How does a small antibody domain take hold of a surface where hydrophobic side chains lie among carboxylates? Nonpolar groups gain from being covered, but burying an acid costs it its water, and something has to pay for that. This was the problem posed by a site on a pullulanase sequence from Paenibacillaceae, and the binder set against it was a 118-residue nanobody.

The target sequence was: MFTITEFEVNKIKDPFGIVIGDRYEFRLDLDIEEDDELYTESGVYVRVIFRVDGEESSVVKYELHERGSGNYLDFDLEEEEEQFIESFCKENFSKWNQ

The nanobody began as: QVQLQESGGGLVQAGGSLRLSCAASGTNKVINNMGWYRQAPGKEREFVATITYVRKTDYADSVKGRFTISRDNAKNTVYLQMNSLKPEDTAVYYCAVGLYIRSTDWYWGQGTQVTVSS

The two are predicted to dock like this:
């Protein structure tokens, strides 16, 4: 299992106002228990595309990557883990790097 | 590492209210699980309430409808609003936190005394 230690968030630009609502790109650095199959010594981060439209928000997609290399990791998060990621993004998207 | 500071305990008459607080510090990790346990003299420590990062809550049957757990993720703080207090609620109340979603490693506070007089 894991938790989040650090993150970065950036607002995805839409200068012509084509997309309804706002979209954010998160990088979430994970702290993973050593016994978990996801554990690596180099670490793992999650890239999340998160959308916000008024009071509605959701994860559009997420990808797991190995730190350093940036290599894509073919893992699916469990439902509880996805809900955690979504809730974290919902509480933190306003902290995007202006 | 993780440090827990409890507050809000005290002496209250039956039917009264108290609000407990517990602030967690000493970690940059997001805390998934926060909760309260209590121990009356001569009894085993028992579960009171928990809340997850996504605000999913769980309560002991003995406190449902009277106690409300909540959390402030920005302050790393968990609260227990205790209403309609009974003498049977007299105990030392312990804050507990688990870092991971299904944490088996819990950090415990030192406890705060709640005494409910009849």
């Amino acid at each position: 299992m894991f938790t989040i230690t650090e993150f970065e968030v950036n607002k995805i630009k839409d200068p012509f106002g084509i997309v309804i609502g706002d979209r954010y790109e998160f990088r979430l650095d994970l702290d993973i228990e050593e016994d978990d199959e996801l554990y690596t010594e180099s670490g793992v981060y999650v890239r999340v595309i998160f959308r916000v439209d008024g009071e509605e928000s959701s994860v559009v997609k997420y990808e797991l990557h190995e730190r350093g290399s940036g290599n894509y990791l073919d893992f699916d998060l469990e439902e509880e883990e996805e809900q955690f990621i979504e809730s974290f993004c919902k509480e933190n998207f306003s902290k995007w790097n202006q | 590492q993780v440090q827990l500071q409890e507050s809000g305990g005290g002496l209250v008459q039956a039917g009264g209210s108290l609000r407990l607080s517990c602030a967690a510090s000493g970690t940059n990790k997001v805390i998934n699980n926060m909760g309260w346990y209590r121990q009356a003299p001569g009894k085993e420590r028992e579960f009171v309430a928990t809340i997850t990062y996504v605000r999913k809550t769980d309560y002991a049957d003995s406190v449902k409808g009277r106690f409300t757990i909540s959390r402030d993720n920005a302050k790393n703080t968990v609260y227990l609003q205790m209403n309609s207090l009974k003498p049977e609620d007299t105990a030392v109340y312990y804050c507990a936190v688990g870092l991971y979603i299904r944490s088996t490693d819990w950090y415990w506070g030192q406890g705060t005394q709640v005494t409910v007089s009849s």

All structures here were predictions, and every effect on binding was judged by computing the quality of the modelled interface, not by measurement. Numbering runs sequentially along each chain, without an antibody scheme.

In the starting model, CDR1 lay along the target's N-terminal strand, CDR2 met a helix bearing target F84 and F88, and CDR3 reached across both. The framework's N73 hydrogen-bonded to target E91. Each variant was made from the best design so far, which I will call the parent.

We begin with N28K/R102K. In the binder's CDR1, N28 only grazed target I4, T5 and E6, while in CDR3, R102 rested on target M1 and formed salt bridges with E78 and E80. The modelled interaction got stronger. K28 remained as peripheral as the asparagine, and K102 kept the salt bridges while also packing against E80. The added positive charge may have suited this acidic target, or lysine may have fitted better at 102, but the substitutions were not separated. Both went into the new parent.

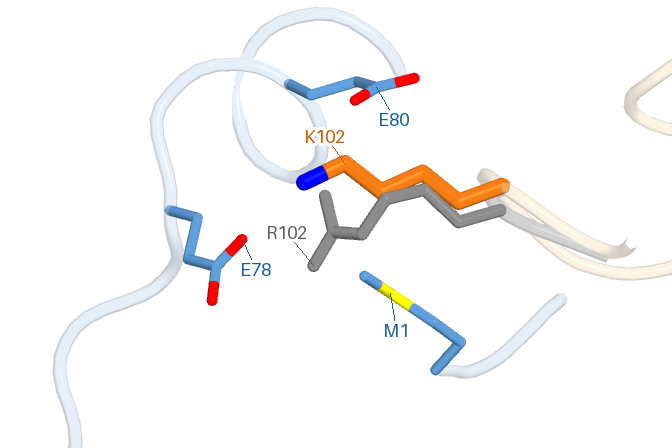
R102K beside target M1, E78 and E80, with the old side chain in gray, the new one in orange and target residues in blue. Only one of the repeated predictions is pictured each time, with dashes for its possible hydrogen bonds; the text goes by what most predictions agree on, which may be fewer bonds.

V54F enlarged a CDR2 residue that sat against Q83 and S87 of the target helix. The calculation disfavored it. The ring touched E80, Q83 and F84 but left S87, and binder K102 stopped packing on E80. Probably the larger group intruded on space that CDR3 was already using, so valine stayed.

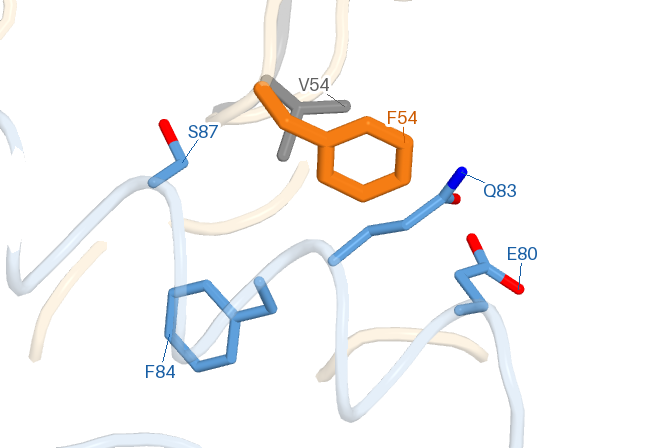
V54F with target E80, Q83, F84 and S87.

L99R/Y100F altered neighbors in CDR3. L99 merely brushed target T3, whereas Y100 lay against M1, F2, T3, D31 and E33 and hydrogen-bonded to D31. This variant fared far worse in the calculation. The nanobody could not be placed reliably, so there were no new contacts to read. Removing the tyrosine hydroxyl was a plausible cause, but so was introducing a charge at 99.

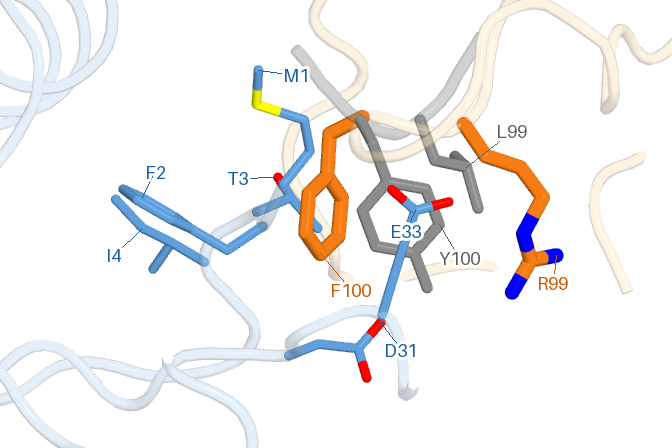
L99R/Y100F laid onto the parent's pose, near target M1, F2, T3, I4, D31 and E33.

K28G/Y100G removed both the lysine at the fringe of target I4, T5 and E6 and the tyrosine spanning the N-terminus and D31. The modelled interaction became much weaker. Both glycines made only glancing contact. Elsewhere, binder N32 lost its hydrogen bond to T3 and its packing on F84, and N73 no longer packed on E91. The tyrosine had more to lose, although the flexibility of glycine could have unsettled either loop.

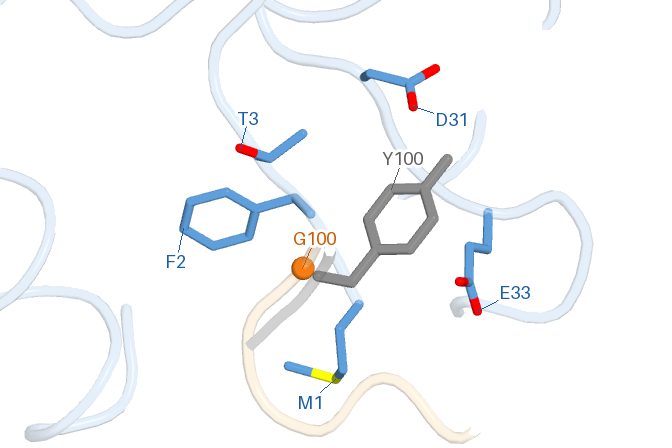
Y100G with target M1, F2, T3, D31 and E33.

Next came L99F alone, at the CDR3 position that just reached target T3. The calculation favored this substitution, and it was carried forward. Yet phenylalanine touched T3 as lightly as leucine had, so the contacts did not explain the gain. The ring may have helped support the loop from within the nanobody.

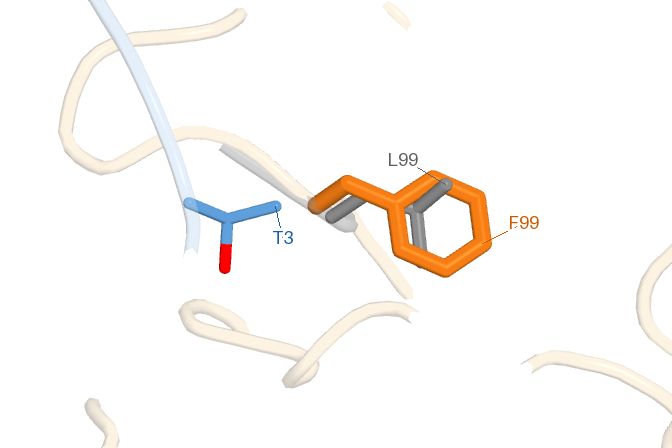
L99F beside target T3.

K29F exchanged charge for aromatic surface in CDR1, where the lysine packed on target T3 and D31 and formed a salt bridge with D31. The result was a much weaker modelled interaction. Phenylalanine kept the packing and even extended it to T5, but could not pair with the carboxylate. Here, apparently, covering more of the target was no compensation for leaving an acid without its countercharge.

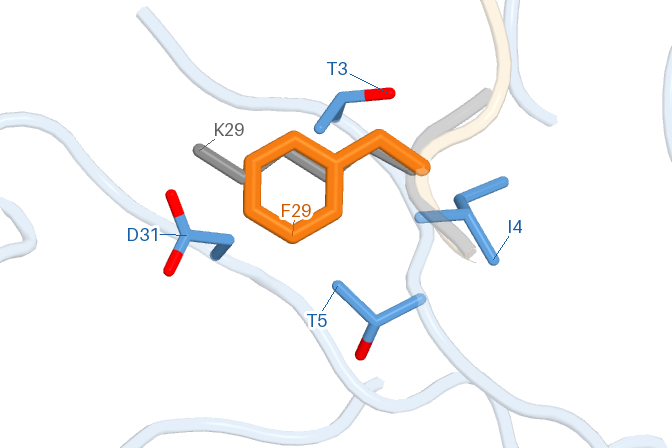
K29F with target T3, I4, T5 and D31.

Y100S/I101F moved aromatic bulk one place along CDR3. The tyrosine had covered target M1 through T3, D31 and E33, and I101 had packed against E80, E81 and F84 on the helix. The pair was strongly disfavored by the calculation. S100 still touched M1 and F2 and found a hydrogen bond to E33, but no longer held T3 or D31. F101 kept the isoleucine's partners, while binder V54 lost Q83 and K102 lost its salt bridge with E80. Either substitution could have contributed.

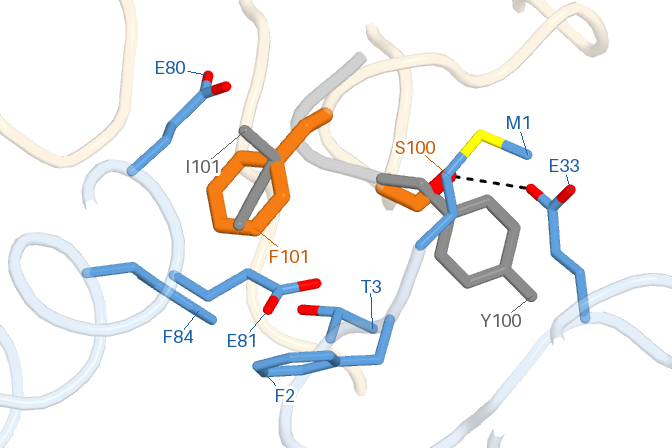
Y100S/I101F among target M1, F2, T3, E33, E80, E81 and F84.

With I101Y, only the isoleucine lying on target E80, E81 and F84 was replaced. The modelled interaction weakened. The tyrosine packed on M1 and E80 and hydrogen-bonded to E80, but gave up E81 and F84. An exposed hydrogen bond competes with water, and this one was probably worth less than the nonpolar contact with F84.

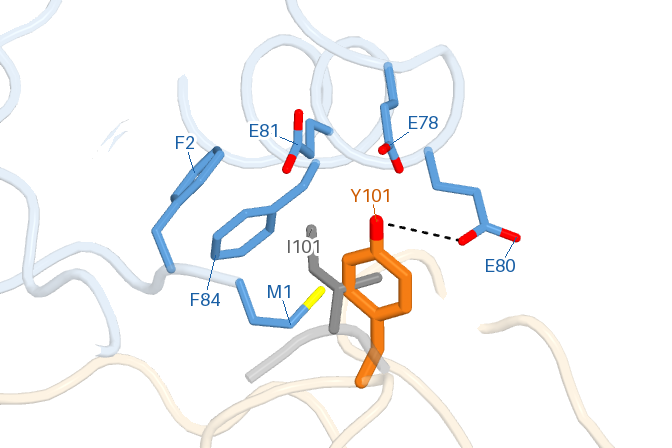
I101Y with target M1, F2, E78, E80, E81 and F84.

Y100S was then made by itself, shortening the side chain that lay across the target's N-terminus and bonded to D31. Predicted binding fell sharply. Serine packed only on M1, so this substitution was sufficient for a large loss without any change at 101. Keeping a hydroxyl seemed of little use without the ring that provided the packing and carried it out to D31.

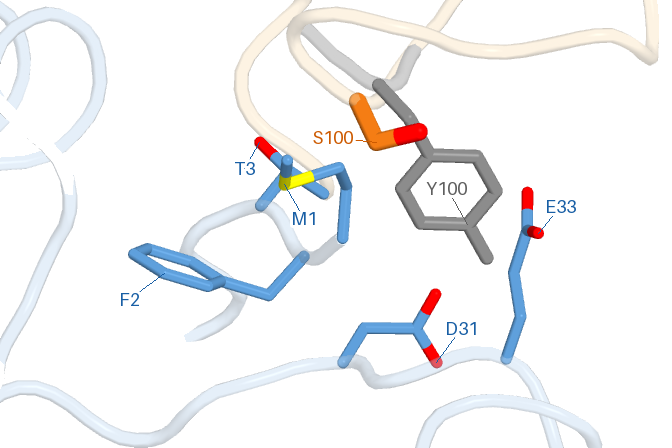
Y100S with target M1, F2, T3, D31 and E33.

G98S added a small side chain at a CDR3 position with no persistent target contact. Here the modelled interaction strengthened, and the variant became the parent. Serine made no lasting contact either, and binder I101 ceased to pack on E80, so the contacts offered no clear reason. Serine allows fewer backbone conformations than glycine and may have steadied the loop.

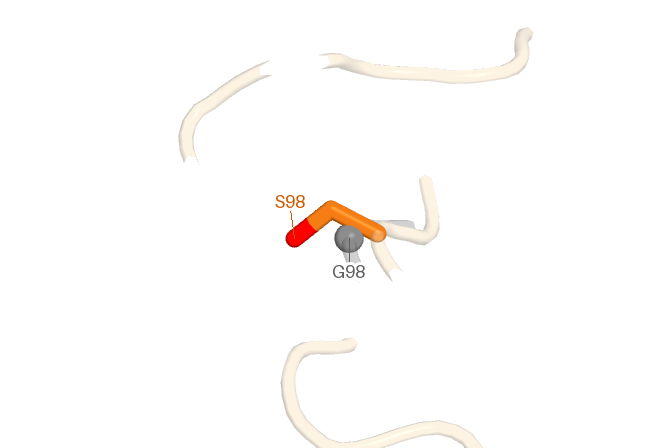
G98S, with no target residue close enough to be drawn.

Y53H/R55L took us back to CDR2, where Y53 packed on target F84, S87 and F88 and R55 formed a salt bridge with E91. The calculation came down heavily against this variant. Histidine retained the tyrosine's partners and added a hydrogen bond to S87, and binder I101 regained E80, but leucine made no steady contact. The lost ion pair was the most visible suspect, though a smaller, more polar ring might also have served the phenylalanines less well.

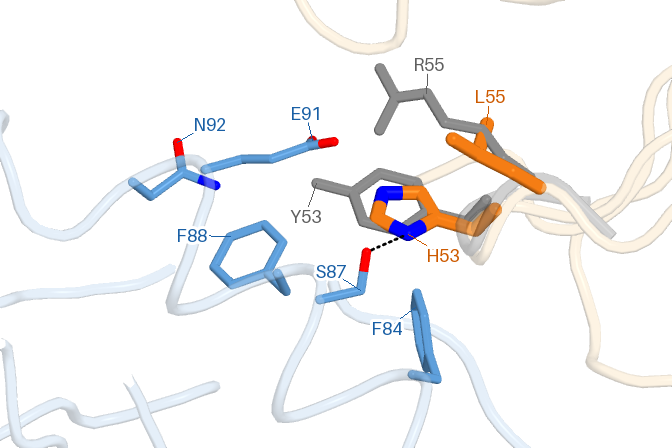
Y53H/R55L with target F84, S87, F88, E91 and N92.

V30Y concerned a CDR1 residue with two jobs. Its backbone hydrogen-bonded to target T3 and to the backbone of I4, while its side chain nestled against I4, F84 and F88. This gave a weaker modelled interaction. The backbone bonds survived, and binder I101 gained one with the backbone of F2, but the tyrosine packed on I4 and F88 without F84. The space between strand and helix seemed better matched to a compact, branched side chain.

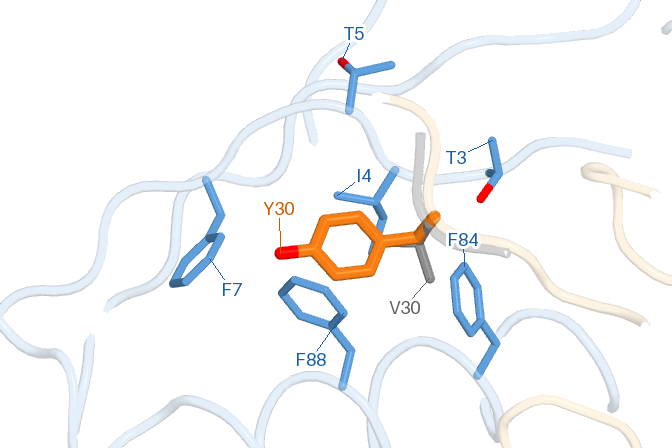
V30Y with target T3, I4, T5, F7, F84 and F88.

In Y100G/I101L, the tyrosine bonded to target D31 was removed, and the isoleucine, by now touching M1, F2, E81 and F84, was swapped for its isomer. The modelled interaction was far weaker than the parent's. G100 scarcely reached F2, and L101 packed on E80, E81 and F84, away from the N-terminus. Binder K102 abandoned E80 for a salt bridge with E78. Given the result with serine alone, losing the tyrosine could have accounted for this, leaving leucine's own effect unknown.

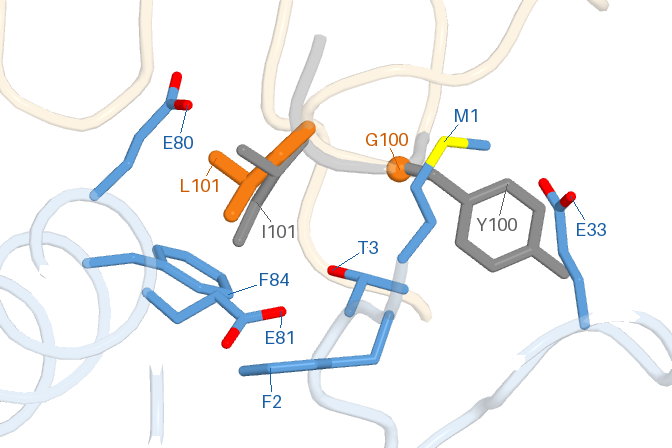
Y100G/I101L among target M1, F2, T3, E33, E80, E81 and F84.

Y100W put a larger aromatic group where the phenol met target M1, F2, T3, D31 and E33. It was disfavored by a wide margin in the calculation. Tryptophan kept much of the packing but lost T3 and the hydrogen bond to D31. Binder I101 shifted from M1 to E80, and K102 lost its hold on E80. Aromatic character alone was not enough, which suggested that the site needed tyrosine's particular shape and hydroxyl placement.

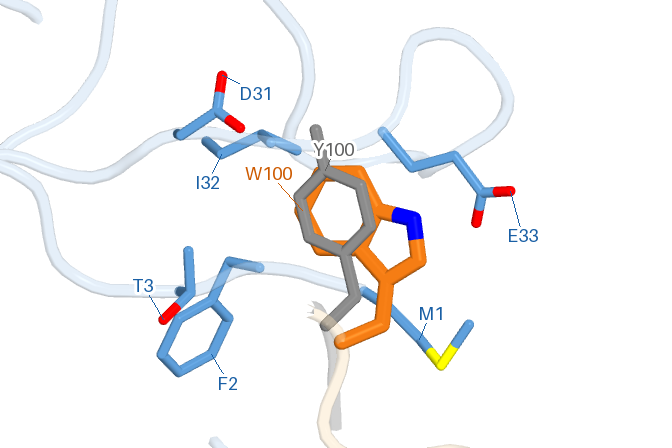
Y100W with target M1, F2, T3, D31, I32 and E33.

Y53V changed the CDR2 ring lying on target F84, S87 and F88, this time leaving R55 in place. The modelled interaction weakened greatly. Valine reached only F84, and binder V54 lost Q83, although I101 picked up E80. A short hydrophobic group presumably could not span this face of the helix.

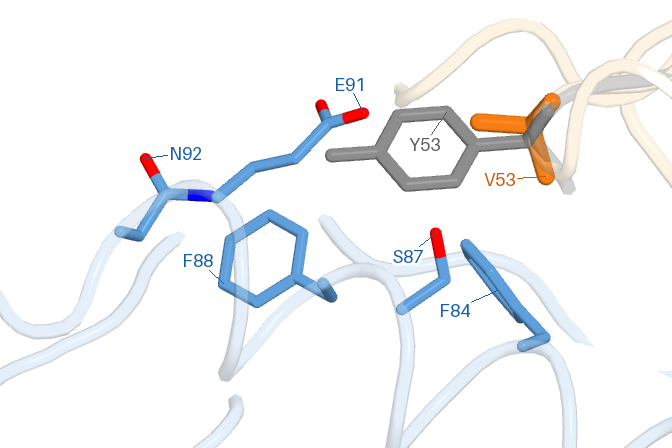
Y53V with target F84, S87, F88, E91 and N92.

K28S/Y100I replaced the CDR1 lysine, which in this parent formed a salt bridge with target E6, along with the tyrosine linking the N-terminus to D31. The calculation strongly disfavored the combination. S28 only skimmed I4 and T5. I100 packed on M1, F2, T3 and E33 but missed D31, and binder I101 lost M1, E81 and F84. The result fitted the earlier picture at 100, though the missing salt bridge may have shared the blame.

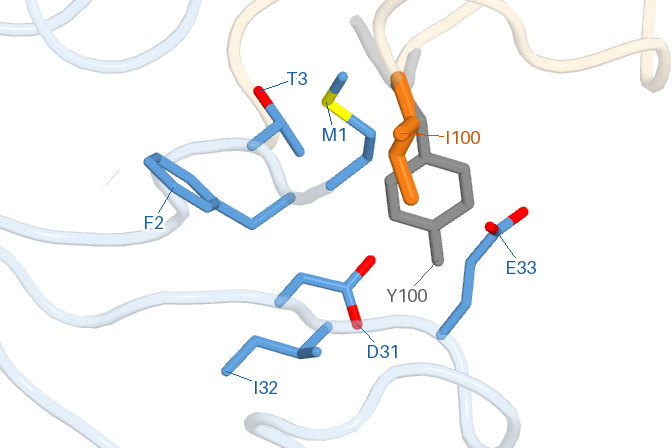
Y100I with target M1, F2, T3, D31, I32 and E33.

The best design overall was therefore N28K/G98S/L99F/R102K. Its predicted interface was confident, and the calculation favored it far above the starting nanobody.

Its sequence was: QVQLQESGGGLVQAGGSLRLSCAASGTKKVINNMGWYRQAPGKEREFVATITYVRKTDYADSVKGRFTISRDNAKNTVYLQMNSLKPEDTAVYYCAVSFYIKSTDWYWGQGTQVTVSS

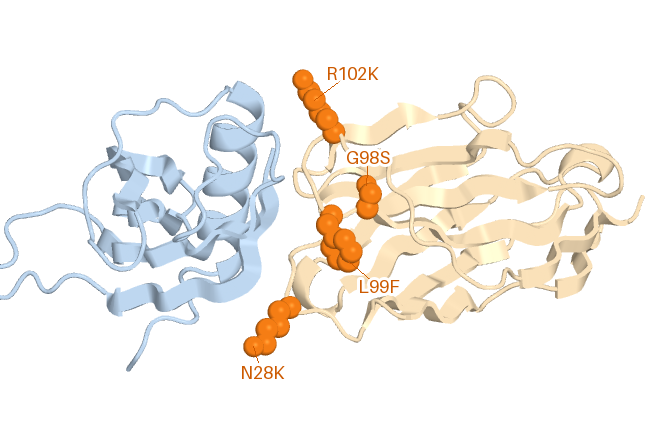
The final complex, with the target in pale blue, the binder in pale orange and side chains that differ from the start as orange spheres.

So what did this target want from a binder? The predictions favored tyrosine at binder position 100, covering the target's N-terminus and hydrogen-bonding to D31; every variant that replaced it did far worse. Around target F84 they favored a broad ring at 53, compact V30 and V54, and isoleucine at 101, with the backbone of 30 bonded to the target strand and N32 to T3.

At the acids, the favored design offered positive partners: K29 for target D31, with the clearest evidence, and K28 for E6, R55 for E91 and K102 for E80, which were changed only alongside other residues. Binder D105 remained close to the like charge of E33, a possible repulsion that went untested. Serine at 98 and phenylalanine at 99 helped while making little or no contact, perhaps by shaping CDR3. The things to avoid, by these predictions, were shrinking the tyrosines at 53 and 100, putting larger rings at 30, 54, 100 or 101, and trading a salt bridge for hydrophobic surface.